# Mutating a helical minibinder against dTDP-4-dehydrorhamnose 3,5-epimerase

Target, a bacterial dTDP-4-dehydrorhamnose 3,5-epimerase: MQFKELGIAGAFIIEPNLFSDERGIFRRHYCSEEYAKHGINTGVMQGNVSENPHVHTLRGFHYQNAPHAEGKTISCITGSIYDIVVDLRSDSDTYLKWESVILDTDNRNQLYVPPGCANAFLTTEKKTIIHYYMSELYAPNSYQGFSYKDPEFNFIWPSAVEHISKKDENLPYYFDSLRFIKNT

Starting design, a 65-residue minibinder: GSASEEEEEEKISRIIAYLDIAADLLRKIIRDYKSGDPKDRKKLKHHLRVFFRVIRALIRAIKED

The predicted pose of the binder on its target:
């Protein structure tokens, strides 16, 4: 695997090594040893699949707060997405900066989103299937999100959003969503 | 708690979050001013911009009583 760090520290594009023969292509999808060499938390607590029949479907922005902040390894199994990563780590040099990547069946790349970053994607092909691993379980008290339209970030999306859940459509702006959460 | 008490708790929670973020930004600003490295000083524009944005949010939250 080839790991290309983004401008957001600890976020990576992960390019697979391909093995081809007459049957098709084999590639390693996950390797805890290779991930650990780049400081990626190798714990897999959940694996998730989203199946998106429609083009221009938006999911996000989503993240979990400490102490349940998760890392995500995101793969496009079929179709294509435009994915935005936002740095929400206030002690990071890139706090509130964002970057975009394309994950598709042609590049076969994965995206690692580190703990303390938010992620959203827009499908750019119909029948797009996304798989991702999470390093933390879903923790409803730490679960957070904010609007893809948040003016704080001046996001650039490649097209209009045509399909979005009511929950994601009604997410607050980032600064309005911030809370200090006491543990009991 | 009443709805009014819950709204006050939400406001206090936001204020604490803004203060924590502002503290992190201030530490970075001081670090970058003290640095002799031009690369660190290039980050100052971004950190100062975000710091003042957080301060505006903090002031607005305090004034909304």
């Amino acid at each position: 695997m080839q790991f290309k760090e983004l401008g957001i520290a600890g976020a990576f594009i992960i390019e697979p090594n391909l093995f081809s023969d007459e049957r098709g292509i084999f590639r390693r999808h996950y390797c805890s040893e290779e991930y650990a060499k780049h400081g990626i938390n190798t714990g897999v607590m959940q694996g998730n699949v989203s199946e998106n029949p429609h083009v221009h479907t938006l999911r996000g922005f989503h993240y979990q707060n400490a102490p349940h902040a998760e890392g995500k390894t995101i793969s496009c199994i079929t179709g294509s997405i435009y994915d935005i990563v936002v740095d929400l780590r206030s002690d990071s040099d890139t706090y509130l900066k964002w970057e975009s990547v394309i994950l598709d069946t042609d590049n076969r790349n994965q995206l690692y989103v580190p703990p303390g970053c938010a992620n959203a994607f827009l499908t750019t092909e119909k029948k797009t299937i996304i798989h991702y691993y999470m390093s933390e379980l879903y923790a409803p008290n730490s679960y957070q999100g904010f609007s893809y339209k948040d003016p704080e970030f001046n996001f650039i999306w490649p097209s209009a959003v045509e399909h979005i859940s009511k929950k994601d459509e009604n997410l607050p702006y980032y600064f309005d969503s911030l809370r200090f959460i006491k543990n009991t | 708690g009443s709805a009014s008490e819950e709204e006050e708790e939400e406001k206090i929670s936001r204020i604490i979050a803004y203060l924590d973020i502002a503290a992190d930004l201030l530490r970075k600003i001081i670090r970058d001013y003290k640095s002799g490295d031009p690369k660190d000083r290039k980050k100052l524009k971004h950190h100062l911009r975000v710091f003042f944005r957080v301060i505006r949010a903090l002031i607005r939250a305090i004034k909304e009583d």

The site on the target comprised a loop and strand running from Ser90 to Lys97, the helical residues Glu152 and Phe175, and a loop carrying Leu178, Arg179 and Phe180. The binder's first helix spanned both loops, while its second ran from Asp93 past Tyr95 to Glu152 and Phe175. Throughout, residues numbered up to 65 belong to the binder, and those from 90 upward to the target.

All structures and binding outcomes described here were computed, not measured. Each candidate was made from the best design so far and compared with it, and its mutations were kept only if predicted binding improved.

## E10Q and I21L

Predicted binding was far weaker with E10Q and I21L. Binder Glu10 had formed a salt bridge with target Arg179, and Ile21 had nestled against Ser90, Tyr95 and Leu178. Glutamine removed a charge and leucine moved a side-chain branch, but the candidate could not be placed reliably on the target, leaving the cause unresolved.

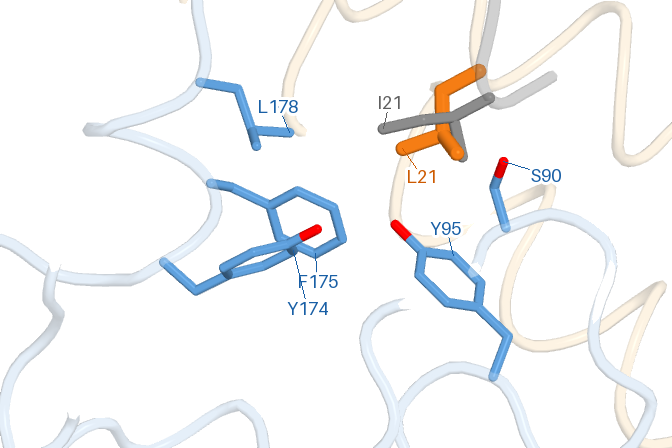
I21L near target Ser90, Tyr95 and Leu178, with the old side chain gray, the new one orange and target residues blue. Here and below, any dashes link polar atoms that lie close in one sampled model; some don't hold up in repeat predictions, and the text doesn't count them.

## R14M and R31Q

Together, R14M and R31Q were expected to hurt. Methionine replaced a positive charge near target Arg179 with packing against Leu178 and Arg179, but neighbouring Ser13 traded its hydrogen bonds with Phe180 for bonds to Ile181 and Asn183. Gln31 lost arginine's salt bridge to Asp93. These changes may have outweighed any relief of charge repulsion.

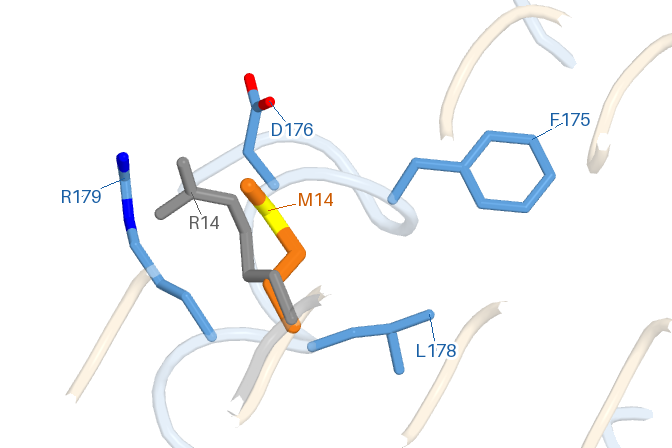
R14M beside target Asp176, Leu178 and Arg179.

## D24L and K43R

D24L with K43R left predicted binding about the same. Leu24 gave up aspartate's hydrogen bond to target Ser90 but still rested against Ser90 and Asp91. On the second helix, Arg43 preserved lysine's charge and its salt bridge to Asp93. The lost hydrogen bond appeared dispensable.

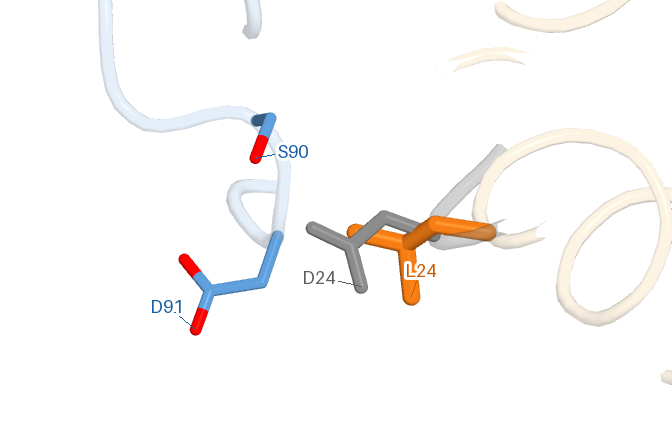
D24L beside target Ser90 and Asp91.

## D24S and K43I

Little change in binding was predicted for D24S and K43I. The smaller Ser24 retained the hydrogen bond to target Ser90, whereas Ile43 touched Asp93 without the former salt bridge. Binder Lys28 formed its own bridge to Asp93, which may have compensated.

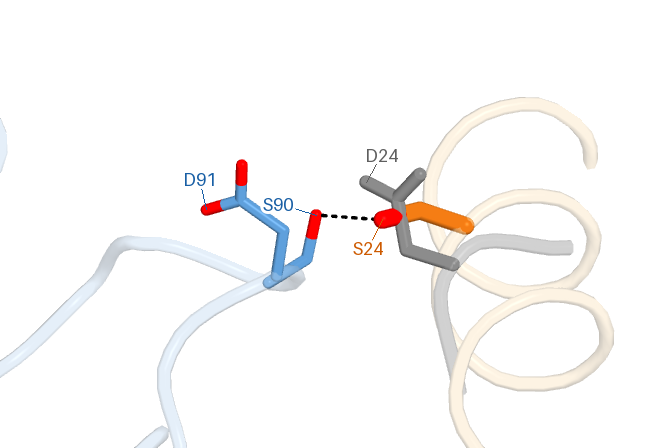
D24S with target Ser90 and Asp91.

## R31Y and R53Q

The candidate carrying R31Y and R53Q was predicted to bind about as well as the starting design. Position 31 lost its salt bridge to target Asp93 and made no lasting contact. On the second helix, Gln53 replaced arginine's salt bridge to Glu152 with hydrogen bonds and stayed against Phe175, suggesting that a long, neutral, polar side chain could serve there.

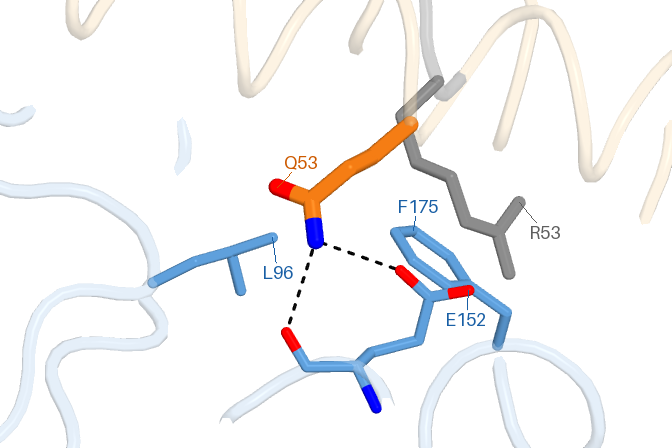
R53Q among target Leu96, Glu152 and Phe175.

## E10L and H47E

E10L and H47E weakened predicted binding. Leu10 only grazed target Arg179, its former salt-bridge partner. His47 had leaned on Asp93 and hydrogen-bonded to its backbone, whereas glutamate put a negative charge beside that acidic residue. Lost attraction, new repulsion or both could have been responsible.

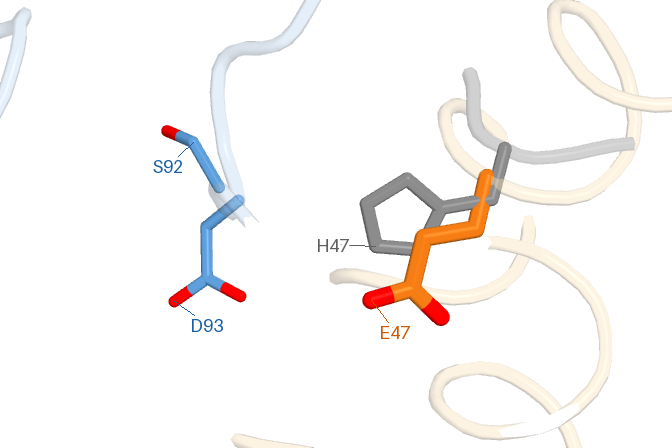
H47E beside target Ser92 and Asp93.

## R14T and R53T

R14T combined with R53T was expected to hurt greatly. Arg14 had lain near target Arg179, and Arg53 had reached Glu152 and Phe175. No dependable bound arrangement emerged, so the new contacts were unknown. Threonine is short and branches close to the backbone, which could have cost both reach and helix stability.

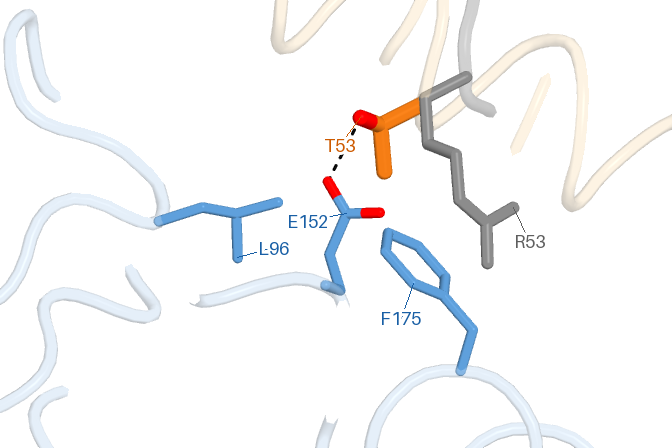
R53T with target Leu96, Glu152 and Phe175.

## R14H and K43V

With R14H and K43V, predicted binding was weaker. His14 replaced the like-charge pairing at target Arg179 with hydrogen bonds to that residue and to the backbone of Asp176 and Leu178. Val43 lost the salt bridge to Asp93 while Lys28 gained one, as in the tolerated K43I candidate. The contacts therefore did not readily explain the decline.

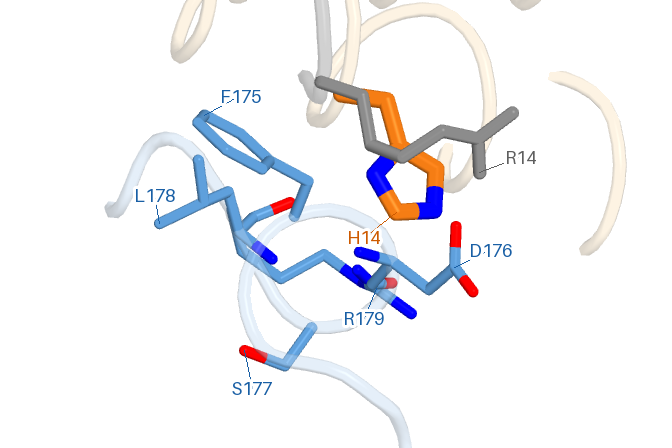
R14H near target Asp176, Leu178 and Arg179.

## H47Q and V50M

The second-helix pair H47Q and V50M was expected neither to help nor to hurt. Gln47 kept histidine's hydrogen bond to the backbone of target Asp93 and also reached that of Ser92. Met50 covered Tyr95 and Leu96 as valine had. Both replacements seemed to preserve the original roles.

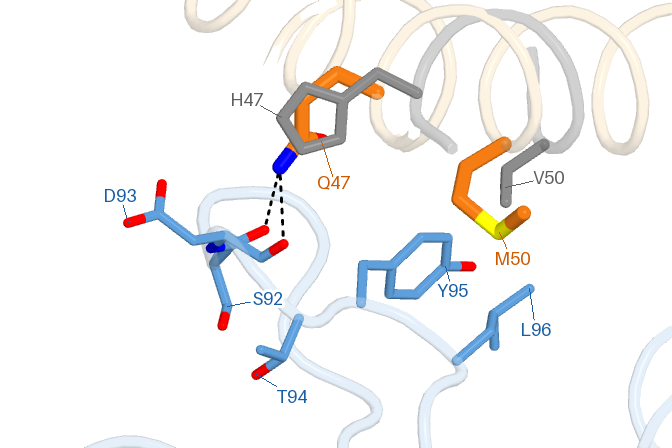
H47Q and V50M along target Ser92 to Leu96.

## I21L and V50F

Predicted binding fell sharply with I21L and V50F. Ile21 and Val50 had met target Tyr95 from different helices, and the mutated binder could not be positioned with confidence. Phenylalanine may have been too bulky, although the recurrence of a large loss with I21L also cast suspicion on leucine's shape.

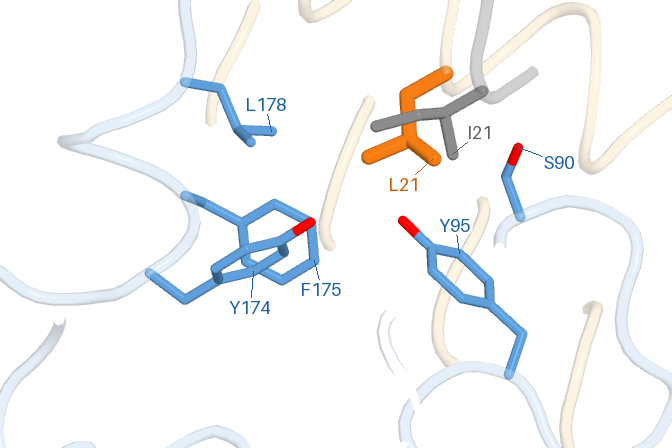
I21L among target Tyr95, Tyr174, Phe175 and Leu178.

## E10P and Y18R

E10P and Y18R gave weaker predicted binding. Pro10 lost the salt bridge to target Arg179, and proline may also have disturbed the first helix. Arg18 kept tyrosine's contacts with Phe175 and gained a salt bridge to Asp176, but no longer lay against Leu178. The new charge pair apparently did not offset the losses.

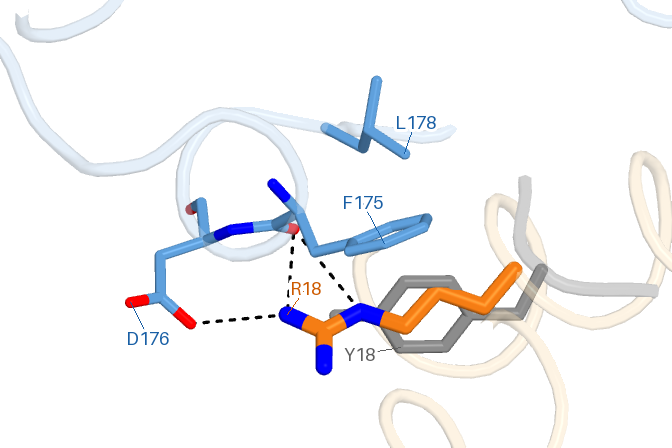
Y18R beside target Phe175, Asp176 and Leu178.

## I16L and V50N

I16L and V50N gave stronger predicted binding. Leu16 rested on target Phe180 as isoleucine had. Asn50 retained valine's packing against Tyr95 and Leu96 while adding a hydrogen bond to the Tyr95 backbone, which valine's hydrocarbon side chain could not make. Elsewhere, binder Asp20 reached Phe180, and Arg53 gained contact with Leu96 and a hydrogen bond to the Glu152 backbone.

Asparagine's new bond was a plausible contributor, although neither mutation was tested alone. Both were carried forward in the best design so far.

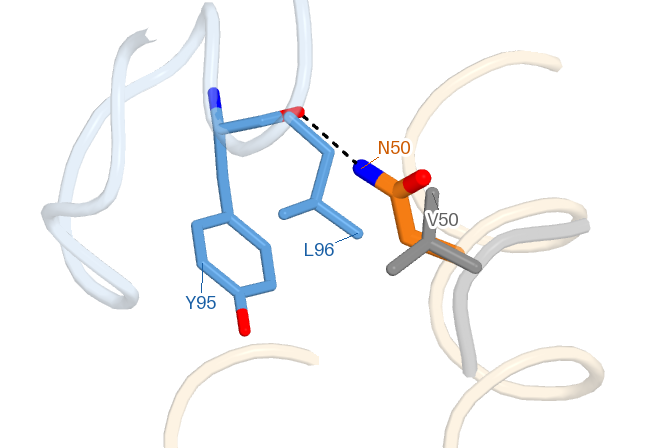
V50N beside target Tyr95 and Leu96.

## D20E and I21T

Adding D20E and I21T was expected to hurt. Glu20 maintained the contact with target Phe180, but Thr21 touched only Tyr95, where isoleucine had also reached Ser90. Binder Asp24 and Lys28 lost contacts with Ser90 too. A smaller, more polar residue at position 21 may have fitted this partly hydrophobic surface less well.

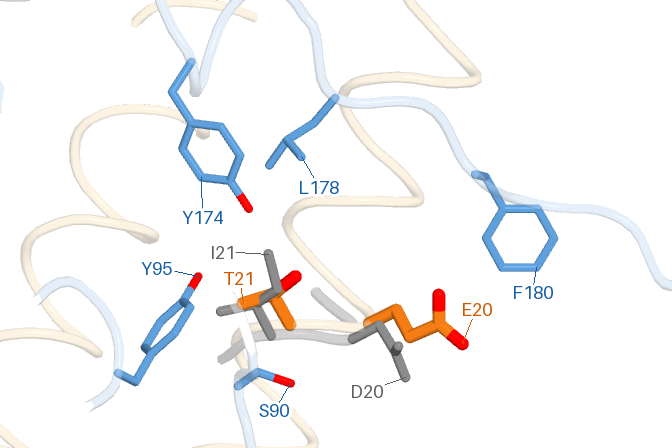
I21T and D20E with target Ser90, Tyr95, Leu178 and Phe180.

## Y18K and R53I

For Y18K with R53I, predicted binding was far weaker than for the best design so far. Lys18 held on to target Phe175 but lost tyrosine's contact with Leu178. Ile53 still touched Glu152 and Phe175, yet no longer reached Leu96 and could form neither the salt bridge nor the backbone hydrogen bond with Glu152. Removing that acid's polar partner, a role glutamine had filled, probably contributed.

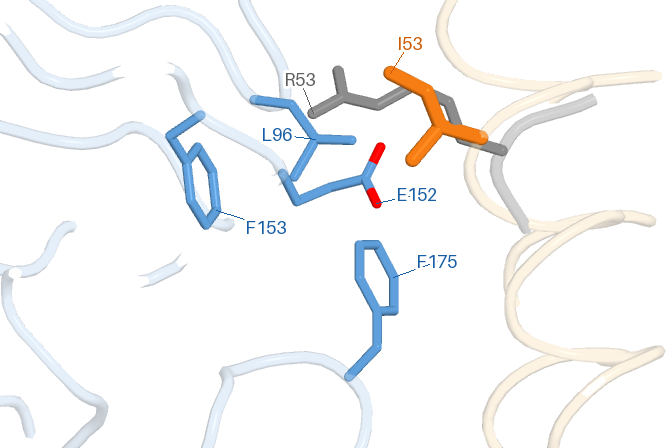
R53I among target Leu96, Glu152, Phe153 and Phe175.

## S13Q and H46R

A large loss of binding was predicted for S13Q and H46R. Gln13 kept the main-chain hydrogen bond with target Phe180 but lost the one made by serine's hydroxyl. His46 had bonded to the Tyr95 backbone and lain against Lys97, whereas Arg46 turned to the Asp93 backbone. The longer side chains may have been unable to reproduce these close-range bonds.

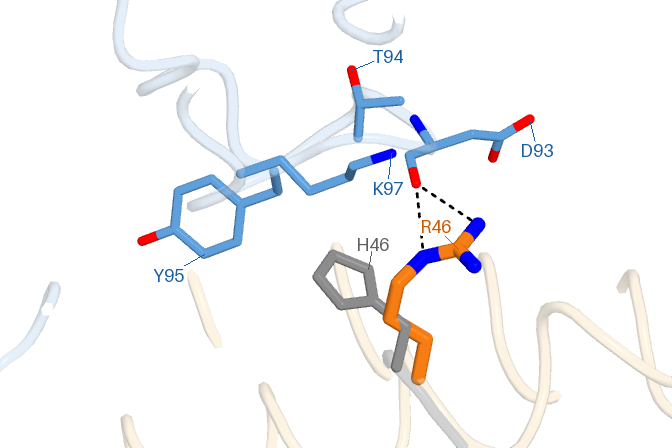
H46R near target Asp93, Tyr95 and Lys97.

## I12R and K28L

I12R together with K28L was expected to help, and both were kept. Position 12 had no persistent target contact before or after. Leu28 remained against target Asp91 but gave up lysine's packing with Ser92 and its hydrogen bonds to the Ser90 and Ser92 backbone. Elsewhere, binder Glu10 gained packing with Arg179 and Ile21 with Leu178, while Arg60 lost a salt bridge to Asp176. The first helix may have settled more favorably, but the contacts offered no clear explanation.

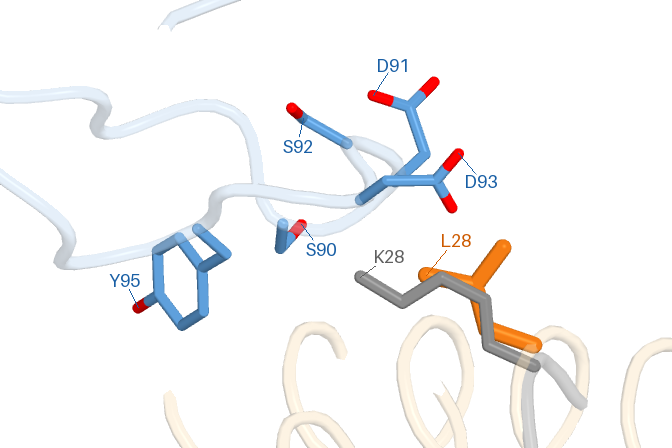
K28L beside target Ser90, Asp91, Ser92 and Asp93.

## The design with I12R, I16L, K28L and V50N

The best design overall carried these four mutations: GSASEEEEEEKRSRILAYLDIAADLLRLIIRDYKSGDPKDRKKLKHHLRNFFRVIRALIRAIKED

Its predicted binding was far stronger than that of the starting design, and its interface was modelled with confidence.

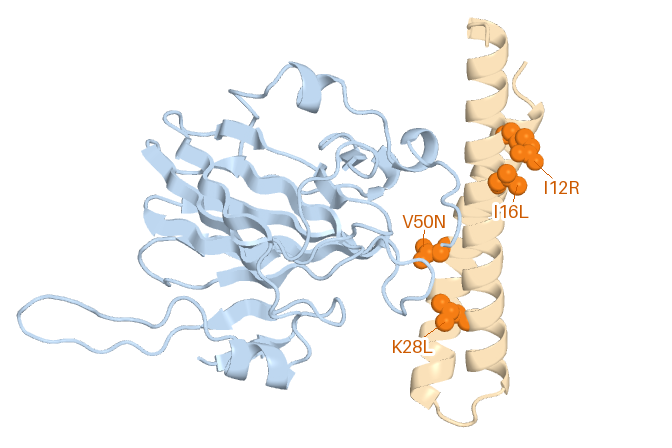
The final complex, with the target pale blue, the binder pale orange and the side chains changed by I12R, I16L, K28L and V50N as orange spheres.

## What the predictions favored

Because mutations came in pairs, preferences at single positions remained inferences. On the binder's first helix, the predictions favored an acidic Glu10 opposite target Arg179, a small hydroxyl-bearing Ser13 at the Phe180 backbone, an aromatic Tyr18 across Phe175 and Leu178, and a hydrophobic Ile21 against Tyr95. Leucines at 16 and 28 and arginine at 12 accompanied the gains. Every candidate replacing Arg14 fared worse, despite its proximity to Arg179.

On the second helix, the predictions favored hydrogen bonding to the target's Tyr95 backbone through His46 and Asn50, and a long polar residue at 53, arginine or glutamine, spanning Glu152 and Phe175. Positions 24, 31 and 43 tolerated some changes in chemistry, and position 47 accepted glutamine.

The predictions argued against removing the acid at 10, lengthening residues 13 and 46 together, placing a basic residue at 18, or exchanging Ile21 even for leucine. They also disfavored candidates with an acid at 47 beside target Asp93, phenylalanine at 50, or a short, branched side chain at 53.